# A nanobody against a YCII-related protein

A lysine projects from a helix of the target, a YCII-related protein from the PX clade, into a cluster of nanobody side chains.

Target sequence: MSEEKHLYAIHCLDDQSCGKADGEPRGGSAKRMGNYPAHKEYQAATANPEDPRFINKVSAGPLVDEVDDYMIGSFFLVAATREEAQKFVDNDPFKKEGVWSTISLERYVSVVGVKPHSGNL

Starting nanobody: QVQLQESGGGLVQAGGSLRLSCAASGRISSILEMGWYRQAPGKERELVATIFDDGLPMYADSVRGRFTIARDNAKNTVYLQMNSLNPEDTAVYYCNALIEDSDTGKQYIYWGQGTQVTVSS

Modelled complex:
């Protein structure tokens, strides 16, 4: 396991097994909506450097359907060790309660745009 | 310190409309999200609708198509337009905000005191 900090891209897709009603925009799955309060508290806690679960989030937010603003997942770009990034996503209520059906974690190298800063690690 | 102040609750007959408002005041750096939760007697508090700073909304299935959330970022205010109200919408409605301190990156969740909405048959 690497002890070095890198950028990790965490790409999470929601369980879409039921889909959405034809022609009706939705804000997200029922499972996402029901678990969102816990997810929001977790995300706020992990943004706090004094919290033992802290992780440096360079960017974070929902992924949406291109047609109708329906939330289909979550994306995080974190500056961390791989173990820290994996633990971060594994402890999210959205993973624990099965809101996300697909999760990938990949090391990201910023060629253009956002780069890691020493003060951000 | 941040305070959230709700207004616009009251008594309305089934089929009627109400508009809730919530203004945030105090030391405000960046409001990432504002929204509405509700709690009916004997039930748990549940998310009704929320909106990010870019205007992306999320709605509970039970209110979709009847309620509209909107945000005025210049006034740090969120609105909930509630149409086609039914007795099952009777609850205390709570404003909620996720606020980031731009200096530290810490995120805080604030709650309002609540406003009663009562829908008579």
């Amino acid at each position: 396991m690497s002890e070095e900090k890198h950028l990790y891209a965490i790409h999470c897709l929601d369980d879409q097994s039921c889909g959405k009603a034809d022609g009706e925009p939705r804000g997200g799955s029922a499972k996402r909506m029901g678990n969102y309060p816990a997810h929001k508290e977790y995300q706020a806690a992990t943004a706090n450097p004094e919290d033992p679960r802290f992780i440096n989030k360079v960017s974070a937010g929902p992924l949406v359907d291109e047609v109708d603003d329906y939330m289909i997942g979550s994306f995080f770009l974190v500056a961390a060790t791989r173990e820290e990034a994996q633990k971060f996503v594994d402890n999210d209520p959205f993973k624990k309660e099965g809101v996300w059906s697909t999760i990938s974690l990949e090391r990201y190298v910023s060629v253009v745009g956002v780069k890691p800063h020493s003060g951000n690690l | 310190q941040v305070q959230l102040q709700e207004s616009g609750g009251g008594l309305v007959q089934a089929g009627g409309s109400l508009r809730l408002s919530c203004a945030a005041s105090g030391r405000i750096s960046s409001i990432l999200e504002m929204g509405w939760y509700r709690q009916a007697p004997g039930k748990e508090r549940e998310l009704v609708a929320t909106i990010f700073d870019d205007g992306l909304p999320m709605y509970a299935d039970s209110v979709r198509g009847r309620f509209t959330i909107a945000r005025d970022n210049a006034k740090n205010t969120v609105y909930l337009q509630m149409n086609s109200l039914n007795p099952e919408d009777t609850a205390v409605y709570y404003c909620n905000a996720l606020i980031e301190d731009s200096d530290t990156g810490k995120q805080y969740i604030y709650w309002g005191q609540g406003t009663q909405v009562t829908v008579s048959s």

That lysine, K40, pairs with binder E33 and hydrogen-bonds to binder Y37 and N96. Numbering is sequential along each chain, not by antibody convention. All structures and binding outcomes here are computed, not measured.

Each candidate is made from the best design so far, the template, and compared with it. Edited positions always belong to the binder.

## The helical face

Is complex formation favoured or disfavoured by Y to H at position 59, T to I at 104 and I to F at 109?

Prediction: Strongly disfavoured. The template's I109, in CDR3, rests against target K40, E41 and A44, while Y59 and T104 only graze the target. A ring may crowd that helix, but the candidate has no reliable pose to confirm this.

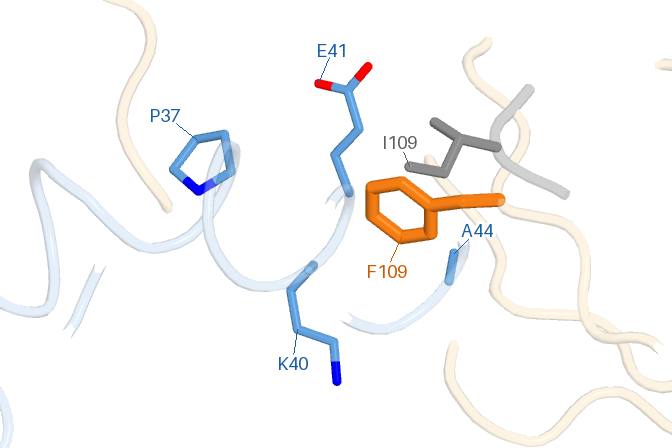
I to F at position 109 near target K40, E41 and A44, with old side chains gray, new ones orange and target residues blue. The close-ups each come from a single predicted structure, whose polar contacts are dashed; the discussion ignores those that don't recur across predictions.

Do E to R at position 33 and F to Q at 52 reduce binding?

Prediction: Yes, greatly, and no convincing complex emerges. Binder E33 in CDR1 pairs with target K40 and hydrogen-bonds to Y36, so arginine probably turns attraction into repulsion. Glutamine also removes the CDR2 ring lying against target P62 and M71.

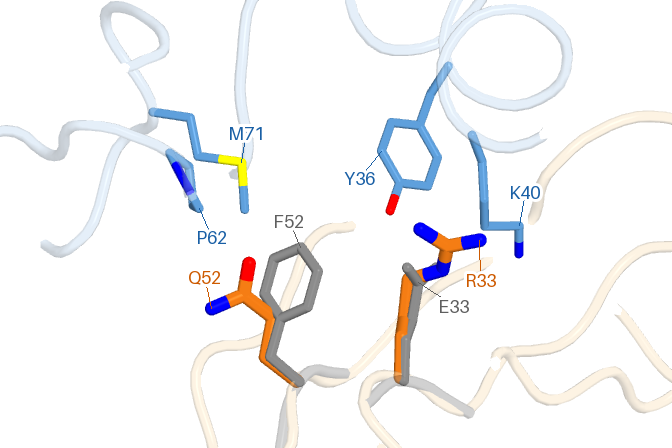
E to R at 33 and F to Q at 52, overlaid on the template's pose, with target Y36, K40, P62 and M71.

## CDR3 and the loop beyond the helix

Are G to R at position 105 and K to I at 106 affinity-enhancing, affinity-reducing or neutral?

Prediction: Affinity-enhancing. Binder I106 keeps the packing against target N48 and P49 but gives up the salt bridge to E50. R105, like the glycine, just brushes target A47. A nonpolar neighbour may suit the proline, though neither edit is isolated. Both enter the template.

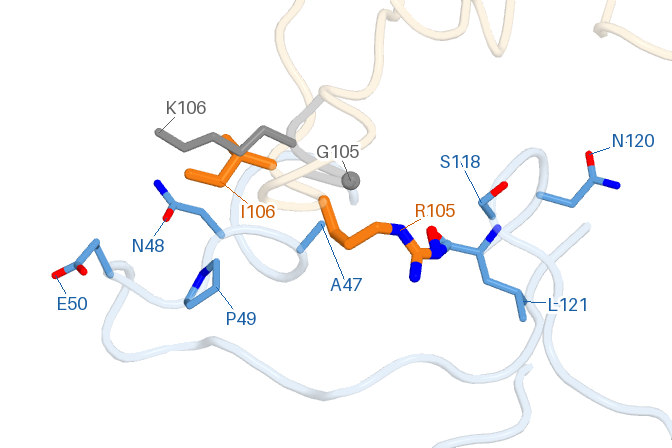
G to R at 105 and K to I at 106 near target A47, N48, P49 and E50.

Do L to I at position 98 and I to Y at 106 enhance binding?

Prediction: No, they reduce it sharply, leaving no dependable pose. Binder L98 lies along target K40, and I106 against N48 and P49. Branching nearer the backbone at 98, or a bulky ring at 106, could spoil the fit.

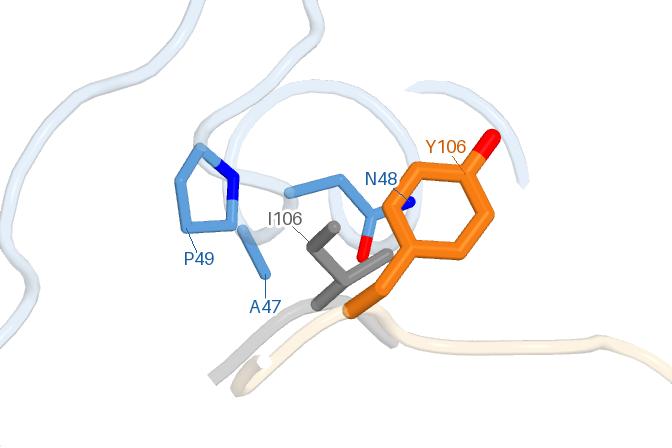
I to Y at 106 beside target A47, N48 and P49.

## CDR2 and CDR3 on either side of the helix

Is complex formation favoured by M to I at position 58, Y to I at 59 and R to V at 105?

Prediction: No, it is heavily disfavoured, and the binder's placement is uncertain. Binder M58 nestles among target M33, Y36 and M71, which shorter, branched isoleucine may not manage. The other two positions make only glancing contact.

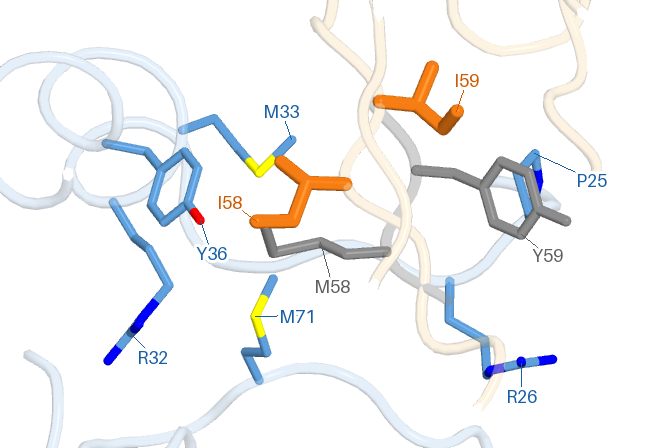
M to I at 58 and Y to I at 59 near target R26, M33, Y36 and M71.

Do D to T at position 54 and E to Q at 100 reduce binding?

Prediction: No, they increase it. Each removes a negative charge, from CDR2 and CDR3 respectively, but neither position touches the target steadily before or after. Binder L47 even loses its contact with target M33, so contacts do not explain the gain. Both edits join the template.

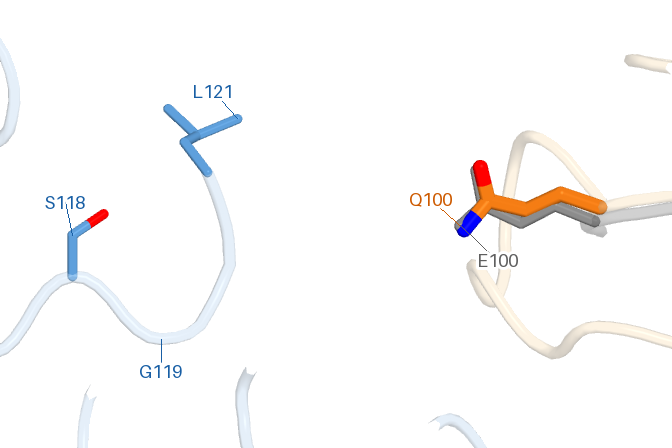
E to Q at 100 with target S118, G119 and L121.

How do Y to R at position 59, I to A at 106 and Q to R at 107 affect affinity?

Prediction: They are roughly neutral. Binder R59 gains a salt bridge with target E24, while A106 keeps target N48 but loses P49. R107 still covers target A44 and A47, but brings its charge near the like-charged target K57. Gains and losses may cancel, and the template stays.

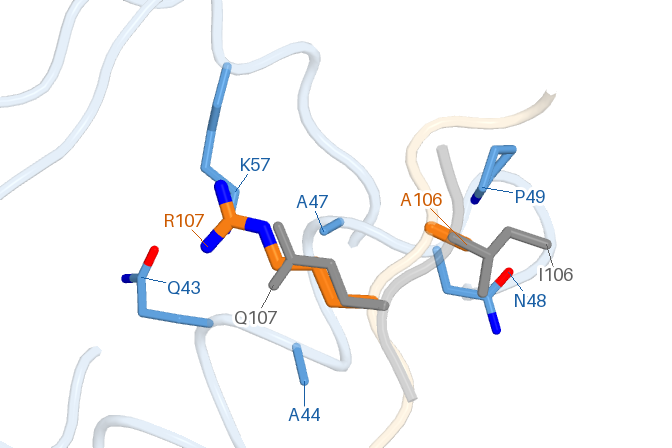
Q to R at 107 and I to A at 106 near target A44, A47, N48, P49 and K57.

## Around the lysine and the hydrophobic patch

Do F to I at position 52 and L to D at 98 enhance binding?

Prediction: No, it falls steeply. Binder I52 loses the ring's light contacts with target Y36, P62 and M71. D98 touches target K40 as leucine does, but forms no salt bridge, and binder Y37 loses its hydrogen bond to that lysine. The acid may disturb an already well-partnered charge.

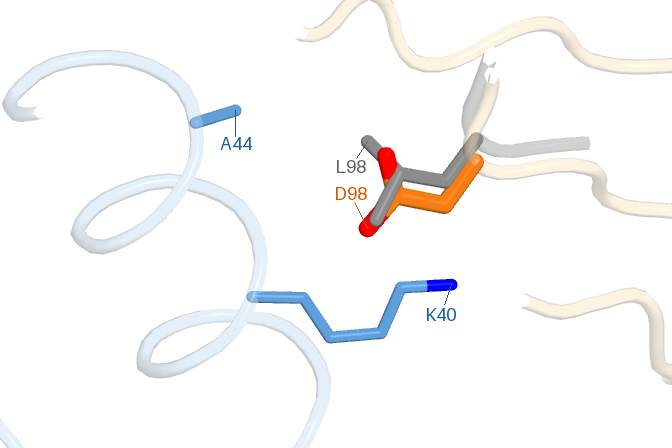
L to D at 98 beside target K40 and A44.

Is complex formation favoured or disfavoured by G to A at position 55, L to M at 56 and L to F at 98?

Prediction: Disfavoured. Binder L56 spans target V64, D69 and M71, whereas methionine keeps only V64, a plausible cost. F98 adds target A44 to its K40 contact, and position 55 still only skims target R26.

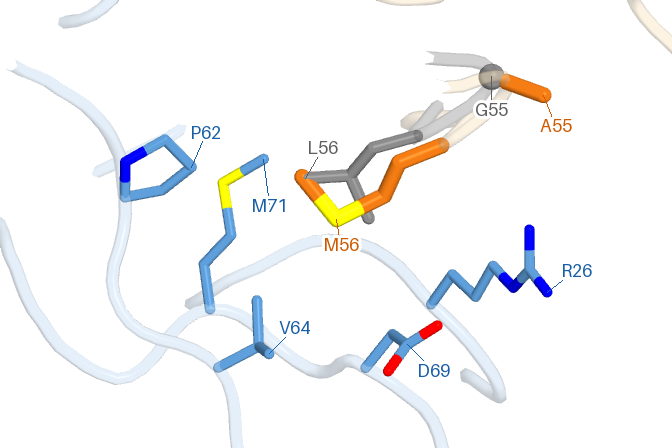
L to M at 56 and G to A at 55 near target R26, V64, D69 and M71.

Do Y to K at position 59 and I to N at 109 reduce binding?

Prediction: Yes, they reduce it. Binder K59 gains a salt bridge to target E24. N109 hydrogen-bonds to target K40 but surrenders isoleucine's packing on K40, E41 and A44. The new polar bonds apparently cannot repay that loss.

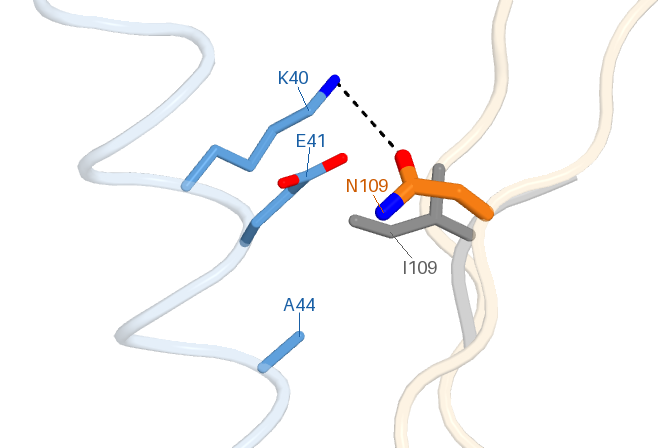
I to N at 109 beside target K40, E41 and A44.

## The flanking loops and their neighbours

Are G to N at position 55, P to T at 57 and I to L at 106 affinity-enhancing, affinity-reducing or neutral?

Prediction: Affinity-reducing. Binder N55 loses glycine's faint contact with target R26, and T57 trades proline's packing on R26 for a light touch on G27. L106 retains target N48 and P49. The contacts single out no cause.

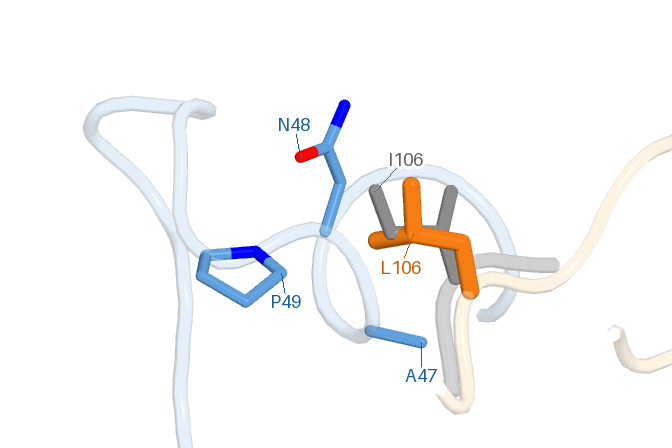
I to L at 106 beside target A47, N48 and P49.

Do M to V at position 58 and Q to F at 107 enhance binding?

Prediction: No, they weaken it severely, and no credible pose remains. Valine may be too short to replace binder M58 against target M33, Y36 and M71. Phenylalanine could also be too bulky where glutamine covers target A44 and A47.

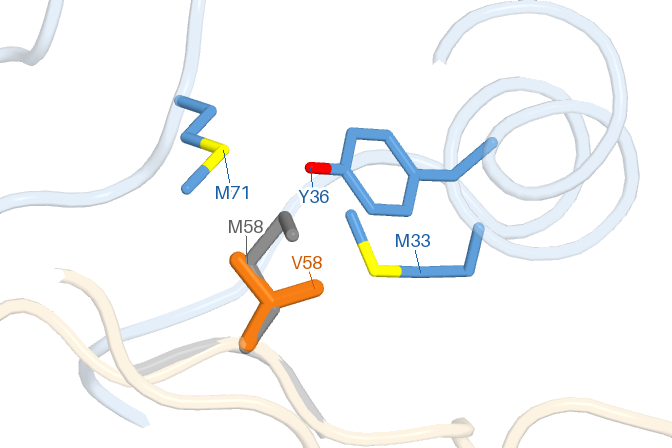
M to V at 58, overlaid on the template's pose, with target M33, Y36 and M71.

Is complex formation favoured by L to H at position 56 and I to Y at 106?

Prediction: No, it is strongly disfavoured. Binder H56 hydrogen-bonds to the backbone of target D69 but abandons V64 and M71. Y106 keeps target N48 and P49 and adds a hydrogen bond to E50. Nonpolar coverage again seems to outweigh added hydrogen bonds.

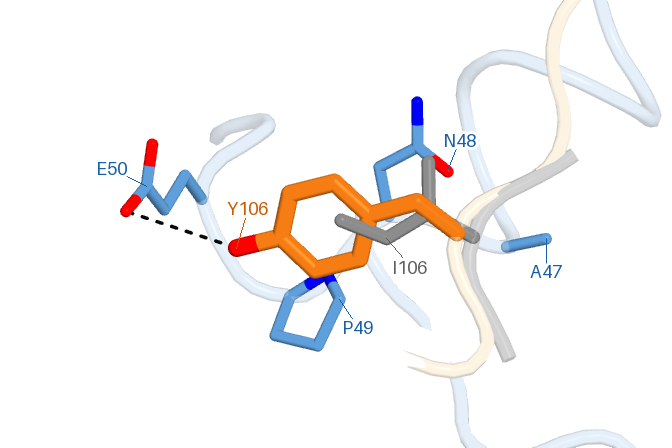
I to Y at 106 near target N48, P49 and E50.

Do M to A at position 58 and I to R at 109 reduce binding?

Prediction: Yes, drastically, with no trustworthy pose. Alanine probably leaves a gap against target M33, Y36 and M71, while arginine replaces snug nonpolar packing with a positive charge near target K40.

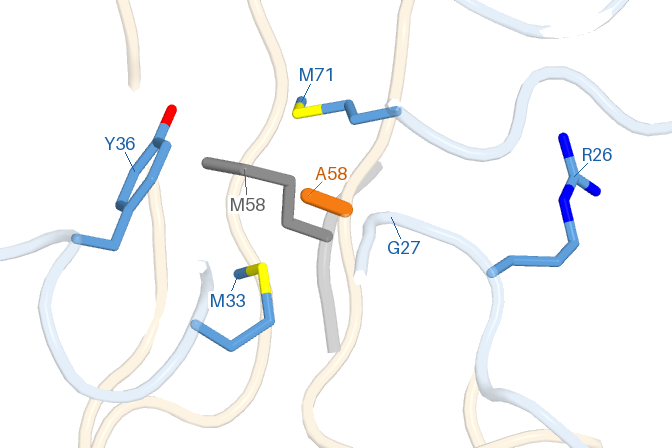
M to A at 58 near target M33, Y36 and M71.

How do P to K at position 57, Y to T at 59 and Q to L at 107 affect affinity?

Prediction: They enhance it. Binder K57 gives up proline's packing on target R26, but T59 now forms a backbone-to-backbone hydrogen bond with that residue. L107 covers target A44 and A47 with a nonpolar side chain, which should suit alanines. Binder L47, L56 and M58 gain target M33, P62 and G27 respectively, while I106 loses N48. All three edits are kept and share the credit.

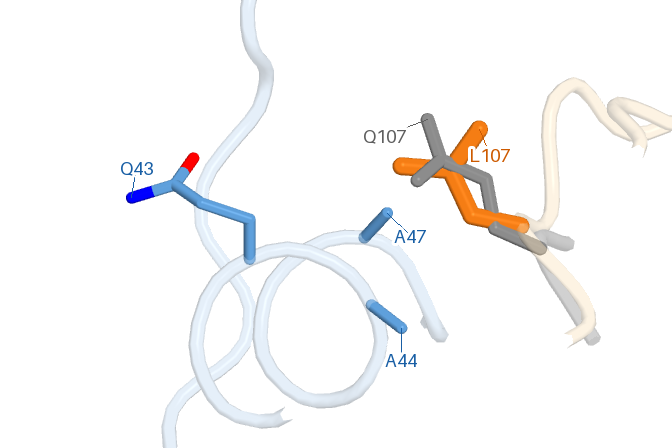
Q to L at 107 beside target Q43, A44 and A47.

## The whole interface

This last candidate is the best overall, with a confident modelled interface and far better predicted binding than the start. It carries T54, K57, T59, Q100, R105, I106 and L107.

Final nanobody: QVQLQESGGGLVQAGGSLRLSCAASGRISSILEMGWYRQAPGKERELVATIFDTGLKMTADSVRGRFTIARDNAKNTVYLQMNSLNPEDTAVYYCNALIQDSDTRILYIYWGQGTQVTVSS

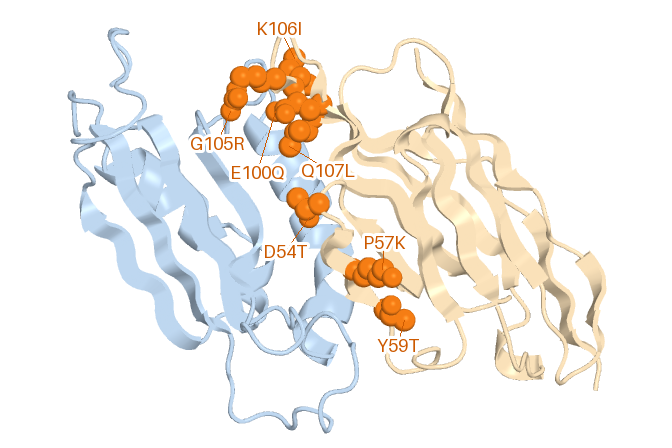
The final complex, target pale blue and binder pale orange, with side chains that differ from the start as orange spheres.

Because edits come in groups, single-position preferences are inferences. Around target K40, the predictions favor binder E33 for charge pairing, Y37 and N96 for hydrogen bonds, and L98 and I109 for aliphatic packing. On the patch around target M33, Y36, V64 and M71, they favor aromatic F52, branched L56 and long, flexible M58. Against target A44, A47 and P49, they favor medium-sized nonpolar residues, L107 and I106. Binder T59 meets target R26 through its backbone.

The predictions argue against shortening position 58, placing positive charge at 33 or 109, putting rings at 106, 107 or 109, and trading nonpolar packing for an extra polar bond.